Side-chain swaps in a minibinder against a Kribbella DUF222 protein

Our target is a DUF222 domain-containing protein from Kribbella, possibly just one domain of it: MGYDEFRAEYDQVMLACLTAKLSVDGLAEQVDRLAGLLVALPPLDRNRAAADVDNLQDILRNARHAPYVDSPAFTEASRVFGLANADWGTAMERANRARQGVRDIHAIAARVPDPEEREAVLQLTEPLDLLIVALEPGR

And here is our starting binder, 87 residues arranged in three helices: IEKYWRRFFFTKGAADNLAGEDDPDVKELVEALQELLILLAKYGFTAQENKRQGGNPDLEEELEDIEEDIEEVDEEIDRIAERIASR

Predicted complex (target, then binder):
């Protein structure tokens, strides 16, 4: 098996993720299948193919956060996120609001004892971090 | 409502793997995903408040409006994602 053949299969799975055509279990099965193909690749290709598999594993990990979306901590963090993402005011005012939202979500997560629930809560900081970067002058 | 969170996690994850490209379609997708996240958060907060009040017709109407907005954004995301997938 060559890398181009492996990559074509990876691209099919990634496009299914992009269009949300996979269940969580379906993605897990595809990740296991692609990981099992790594030994069939030339040694020079295995590192980049393993990185491709790692990208799919990251998607799978995030998708498994879905059961936590109804938790009280996630709901509180979602409220903080919604207020922090408000689009009124100057760019500086919006960025400051987003920064405070990030701090507040971290404070909520710090009170969550379950590591997986904590990770799900902290995921809400990522869009705020991106917003802050987008609002900075010259960026 | 959980199906739209699943959409967000799957499509966002794939889009993040494309984020290094200067591609107008990927930028449009990321913007739509941010809008979806905002609507999902608003839905969750409003639903929790409705439950705390024991059912409030005004909040129930708001939840219907938010869900309609979510469906519209989800359809937009699907159109953009299919456009990218078909290139």
């Amino acid at each position: 098996m060559g890398y181009d053949e492996f990559r074509a299969e990876y691209d099919q799975v990634m496009l299914a993720c992009l269009t949300a055509k996979l269940s969580v279990d379906g993605l897990a099965e595809q990740v296991d299948r692609l990981a099992g193909l790594l030994v069939a690749l030339p040694p020079l290709d295995r590192n980049r193919a393993a990185a491709d598999v790692d990208n799919l594993q990251d998607i799978l990990r995030n998708a498994r956060h879905a059961p936590y979306v109804d938790s009280p901590a996630f709901t509180e963090a979602s409220r903080v996120f919604g207020l922090a993402n408000a689009d009124w005011g100057t760019a500086m005012e919006r960025a400051n609001r987003a920064r405070q939202g990030v701090r507040d979500i971290h404070a909520i997560a710090a009170r969550v004892p379950d590591p997986e629930e904590r990770e799900a809560v902290l995921q809400l900081t990522e869009p705020l971090d991106l917003l802050i970067v987008a609002l900075e002058p010259g960026r | 409502i959980e199906k739209y969170w699943r959409r967000f996690f799957f499509t966002k994850g794939a889009a993040d793997n494309l984020a290094g490209e200067d591609d107008p379609d990927v930028k449009e997708l990321v913007e739509a995903l941010q809008e979806l996240l905002i609507l999902l958060a608003k839905y969750g907060f409003t639903a929790q408040e409705n439950k705390r009040q024991g059912g409030n017709p005004d909040l129930e109407e708001e939840l219907e409006d938010i869900e309609e907005d979510i469906e519209e954004v989800d359809e937009e995301i699907d159109r953009i994602a299919e456009r990218i997938a078909s290139r």

The site is mostly helical. Binder helix 1 lies against the target stretch from C17 to L27 and against target N55 to V69. Helix 2 meets the target around T75, S78, R79 and F81, while helix 3 reaches target L18. Every structure and binding outcome here is computed, with no measurement behind it. Each swap is made in the binder, starting from the best design so far.

We begin with T11L, L29F and Q48N together. Binder T11 rests on target L18 and hydrogen-bonds to its backbone, L29 grazes that same leucine, and Q48 touches target T75. This variant is predicted to be less able to bind, so we keep the starting design. The new binder cannot be placed on the target reliably. Leucine cannot make threonine's side-chain hydrogen bond, which may matter, but any of the swaps could be responsible.

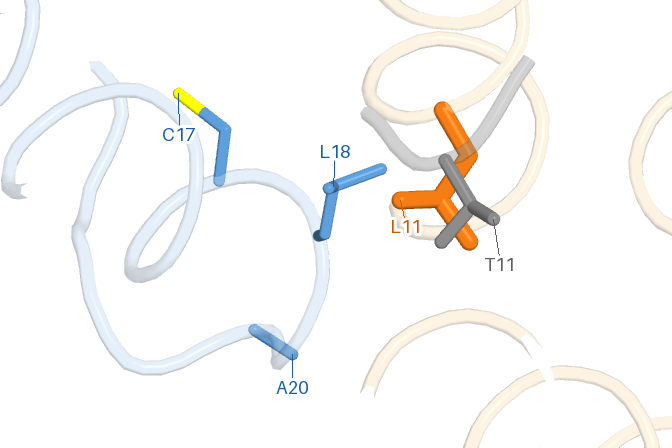
T11L is shown beside target C17, L18 and A20, with the old side chain gray, the new one orange and the target residues blue. Throughout, dashed lines are the polar contacts of just the one model drawn; some don't hold up in repeat predictions, and the text doesn't count them.

Next is W5L, replacing a tryptophan that lies against target V69 and F74. Once this swap is made, the binder is expected to grip more loosely, and we set it aside. Leucine keeps target V69 but misses F74, and binder F9 loses target H65. The broad indole ring probably spans a patch that leucine cannot cover.

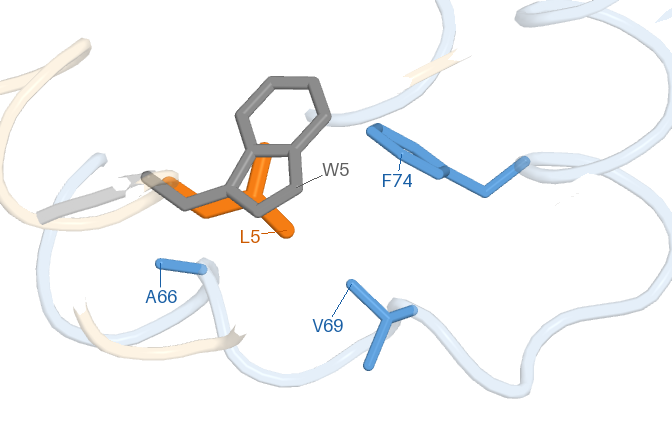
W5L is shown with target A66, V69 and F74.

On helix 3, A81I enlarges an alanine that touches target L18. After this swap, the modelled binder holds on about as tightly as before, so alanine stays. Isoleucine adds target T19, but binder I84 comes away from target L18. Perhaps the gain and the loss cancel.

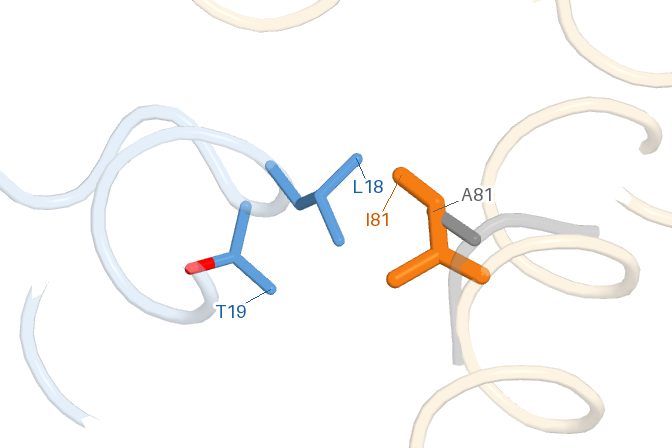
A81I is shown with target L18 and T19.

Now consider F9Y, on helix 1, where the phenylalanine meets target N62, H65, A66, V69 and Q123. The binder gains just a hydroxyl, and its predicted affinity rises. We carry Y9 forward. The tyrosine sits against target N62, A63 and A66, while binder A41 loses target S78. A ring with a polar tip may suit this partly polar surface, although no new hydrogen bond appears to account for the gain.

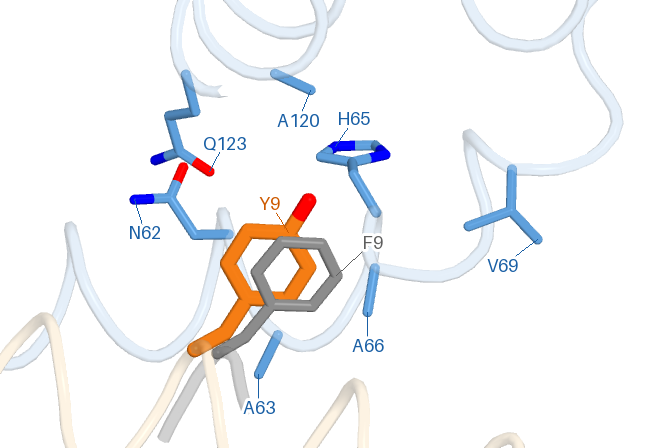
F9Y is shown with target N62, A63, H65, A66, V69 and Q123.

L18I changes the binder's own L18, on helix 1, which happens to touch the target's L18. For this variant, binding is predicted to improve, making it the best design so far. Isoleucine touches the same target leucine, so the contacts alone offer no explanation. Branching nearer the backbone may simply give a closer fit.

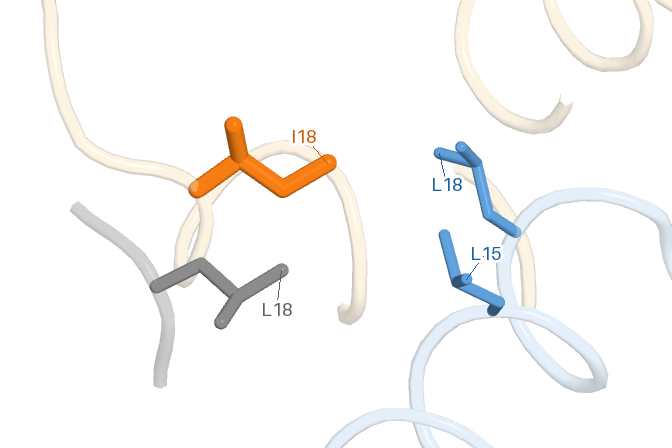
Binder swap L18I is shown with target L15 and L18.

Near the end of helix 3, A85M replaces an alanine that only brushes target L15 and T19. Computed affinity is sharply decreased relative to the best design so far, and the swap is dropped. Methionine reaches target D11, M14, L15 and L18, and helix 2 gains contacts too. But binder Y9, F10 and A14 lose target A63, I59 and M14, respectively. The longer side chain seems to shift the binder at the expense of helix 1.

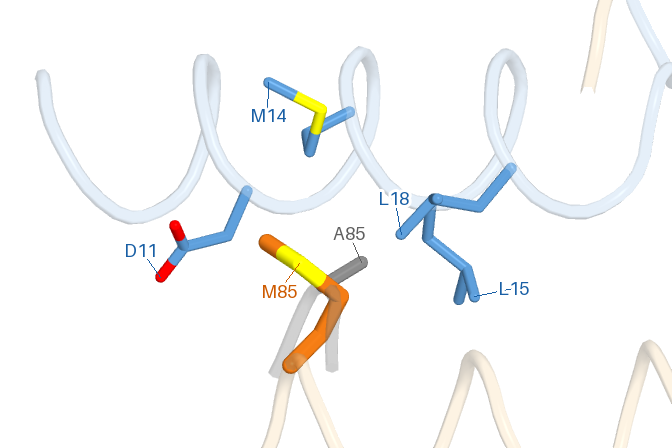
A85M is shown with target D11, M14, L15 and L18, the old binder overlaid on the new pose.

On helix 2 we come to L37H, where the leucine currently touches target P127. This variant is predicted to leave the binder better able to bind, so H37 joins Y9 and I18. Histidine keeps target P127 and adds F81 and L124. Its flat, partly polar ring plausibly fits among these side chains better than a branched leucine does.

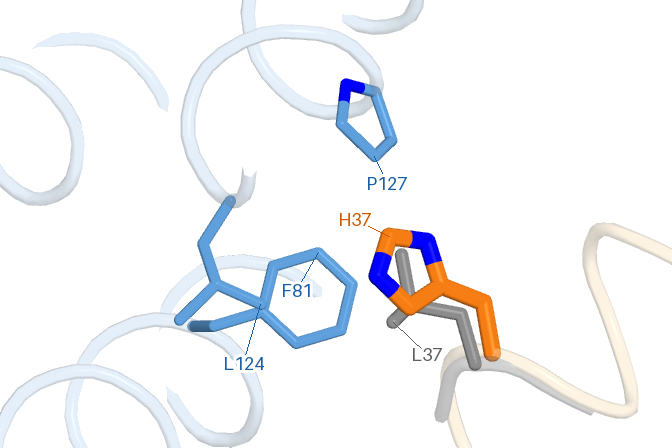
L37H is shown with target F81, L124 and P127.

The next design combines I1L, N17R and A41V. Binder I1 has no lasting contact, N17 touches target M14 and hydrogen-bonds to target N55, and A41 sits against target S78 and F81. Once these swaps are made, the expected grip is looser, and none is kept. L1 stays free, and V41 has the same partners as alanine. R17 gains target I59 and a salt bridge to target D58 but gives up the hydrogen bond, while helix 2 sheds contacts. This design alone cannot tell us which swap is costly.

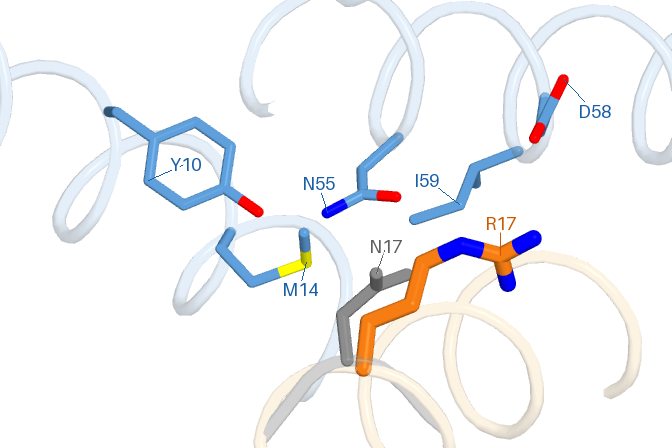
N17R is shown with target Y10, M14, N55, D58 and I59.

Now take A41V by itself, again replacing the alanine against target S78 and F81. After this swap, the binder is predicted to hold on more loosely, so it is not adopted. Valine keeps both partners, and binder L29 gains target L18. However, binder H37 loses target L124, and binder I38 loses target F81 and N85. With these neighbours, the extra bulk may prop part of helix 2 away from the surface.

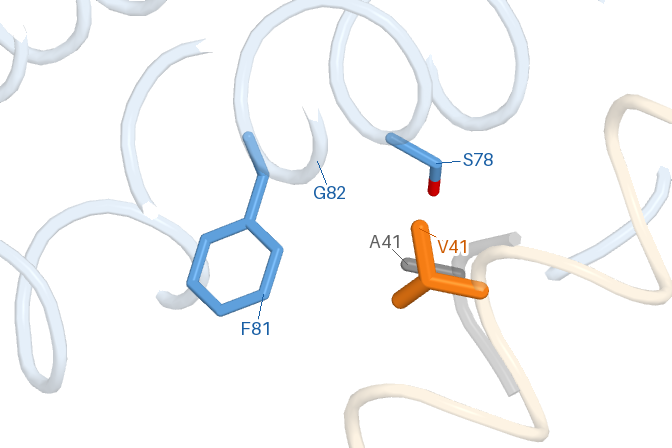
A41V is shown with target S78, F81 and G82.

F10L, G13K and L29I arrive together. Binder F10 nestles among target C17, S23, V24, L27, I59 and A63, while G13 skims target I59 and L29 skims target L18. With the binder modified this way, its computed affinity falls, and we keep the best design so far. L10 retains only target C17, K13 lies along target D58, I59 and N62, and I29 remains marginal. Binder T11 moves its hydrogen bond from the backbone of target L18 to that of C17. New polar contacts form, including a salt bridge from binder K12 to target E126, but apparently do not repay the rearrangement.

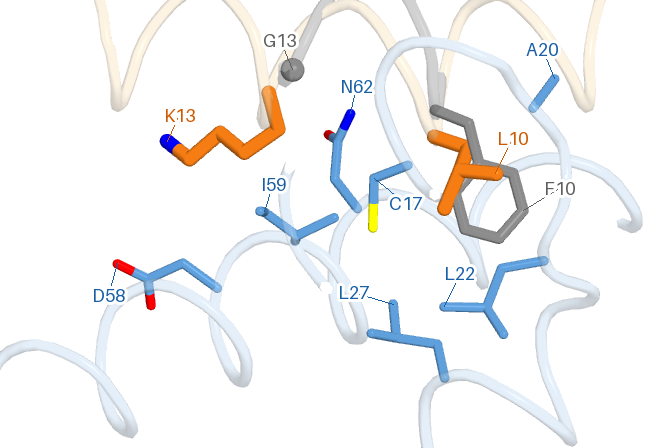
F10L and G13K are shown with target C17, L27, D58, I59 and N62.

Then come R7E, A41Y and F45E. Binder R7 touches target A20, A41 touches target S78 and F81, and F45 covers target S78 and R79. For this variant, predicted binding deteriorates greatly, and we discard it. E7 still meets target A20, Y41 trades target F81 for R79, and E45 forms a salt bridge with that arginine. Helix 1 also loses contacts with target H65, A66 and Q123. Crowding by tyrosine or the added negative charge could be responsible.

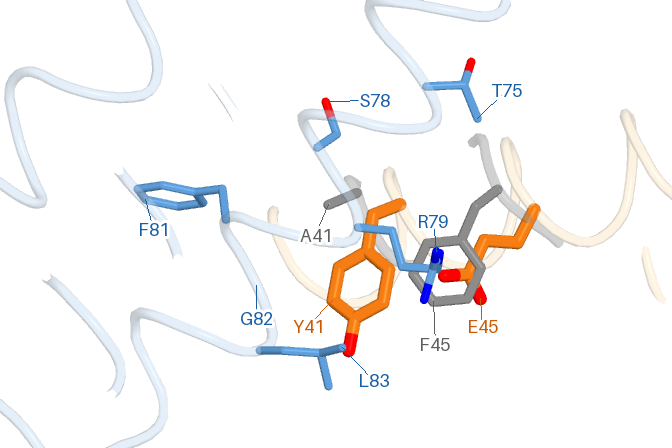
A41Y and F45E are shown with target T75, S78, R79, F81 and G82.

Q48D puts a shorter, acidic side chain where glutamine touches target T75. Computed affinity roughly matches that of the best design so far, and Q48 stays. Aspartate still reaches target T75, though binder Y9, H37 and I38 lose some packing. This position seems to tolerate a different polar residue.

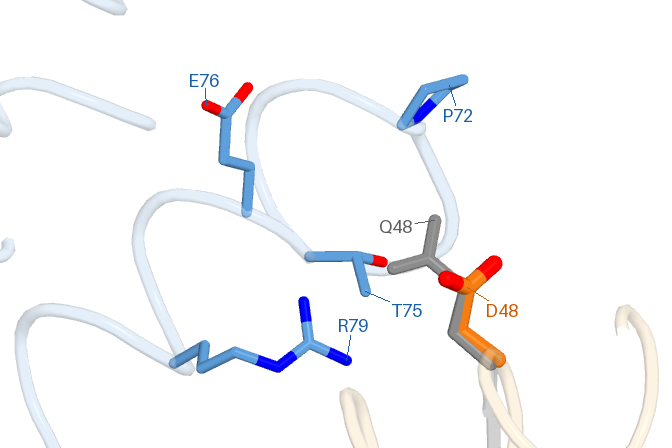
Q48D is shown with target P72, T75, E76 and R79.

Now we combine F10L, A41V and F45A. Binder F10 occupies the patch around target C17, V24 and A63, A41 meets target S78 and F81, and F45 meets target S78 and R79. This variant is predicted to be better able to bind, and all three swaps go forward. L10 touches target C17 and A63, V41 keeps alanine's partners, and A45 touches target R79. Some packing is lost elsewhere, but binder E2, R6 and L29 gain target P67, V24 and L18, respectively. Notice that F10L and A41V have both appeared in losing designs. Trimming the large rings may let the helices settle and accommodate valine, but the credit belongs to the combination.

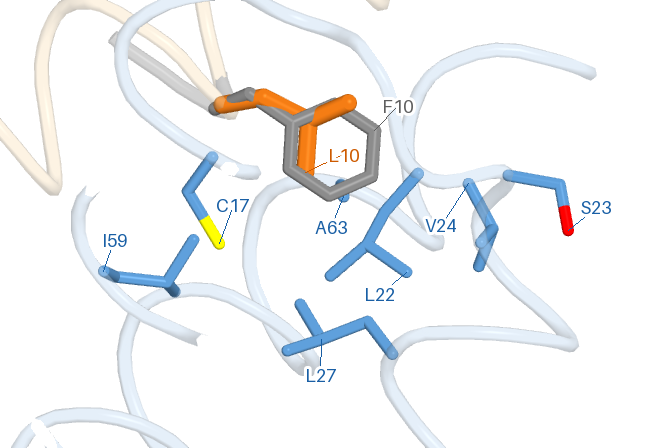
F10L is shown with target C17, S23, V24, L27, I59 and A63.

On this background, N17R alone replaces the asparagine that touches target M14 and hydrogen-bonds to target N55. Once it is made, the binder is expected to grip more loosely, so N17 remains. Arginine again adds target I59 and the salt bridge to target D58, and again loses the hydrogen bond. A short, well-placed amide may be worth more here than a charge pair on a long, flexible side chain.

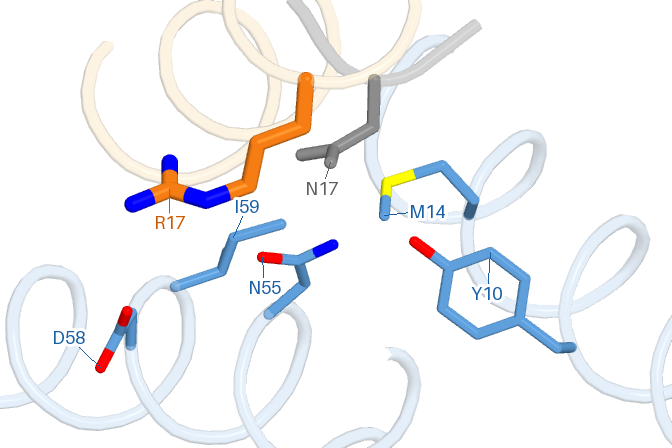
N17R is shown with target M14, N55, D58 and I59.

Y9H, L10F and G13A all fall on helix 1. Binder Y9 lies against target N62, A63, H65 and A66, L10 touches target C17 and A63, and G13 just reaches target I59. After these swaps, the modelled binder holds on far more loosely, and we keep none of them. No dependable bound arrangement emerges, so contacts cannot explain the loss. Added bulk at binder positions 10 and 13 is one possibility, and losing the tyrosine is another.

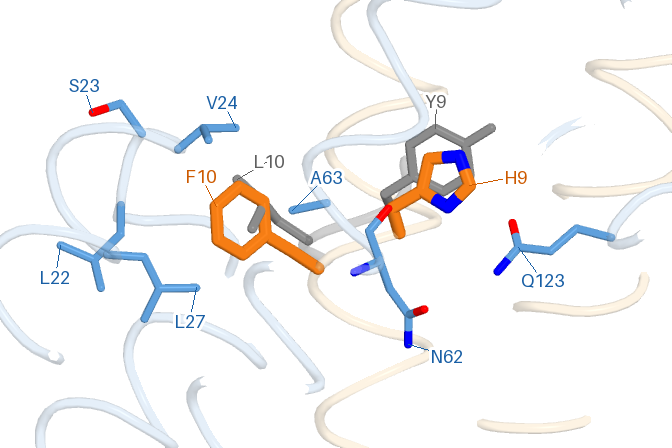
L10F and Y9H are shown with target V24, L27, N62, A63 and Q123.

Q34N shortens a helix 2 glutamine that makes no persistent contact with the target. With this modification, predicted affinity falls, and Q34 stays. Asparagine makes no persistent contact either. It is generally less comfortable in a helix than glutamine, so the cost may lie in the binder's own structure.

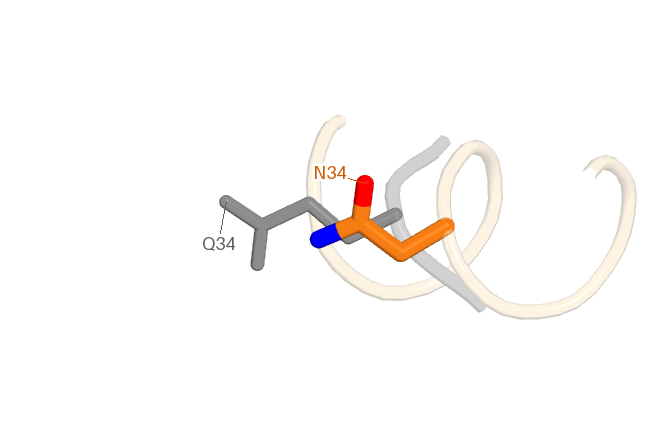
Q34N is shown with no target residue near enough to draw.

The best design overall therefore carries F9Y, F10L, L18I, L37H, A41V and F45A. It is predicted to bind far better than the start, with a confidently modelled interface.

Here is its sequence: IEKYWRRFYLTKGAADNIAGEDDPDVKELVEALQELHILLVKYGATAQENKRQGGNPDLEEELEDIEEDIEEVDEEIDRIAERIASR

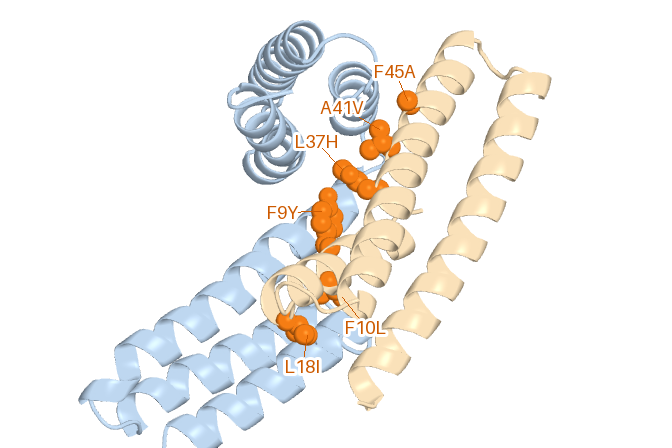
The whole final complex is shown with the target pale blue, the binder pale orange and the side chains that differ from the start as orange spheres.

So what does this target want? The predictions favor an interface carried mainly by binder helix 1: a broad aromatic W5 over target V69 and F74, Y9 along target N62 to A66, and a hydrophobic L10 against target C17 and A63. They favor short polar side chains for hydrogen bonds, with binder T11 reaching the backbone of target L18 and binder N17 reaching target N55. Around target L18, they favor the nonpolar cluster of binder A14, I18, L29, A81 and I84.

On helix 2, the predictions favor histidine at 37, although it has no steady target contact in the final complex, and they accept glutamine or aspartate at 48. Valine at 41 is favored only in company with binder L10 and A45. They argue against leucine at binder position 5, arginine at 17, asparagine at 34 and methionine at 85. Above all, they favor side chains that fit together, since an added contact or salt bridge repeatedly comes with weaker predicted binding when existing interactions are lost.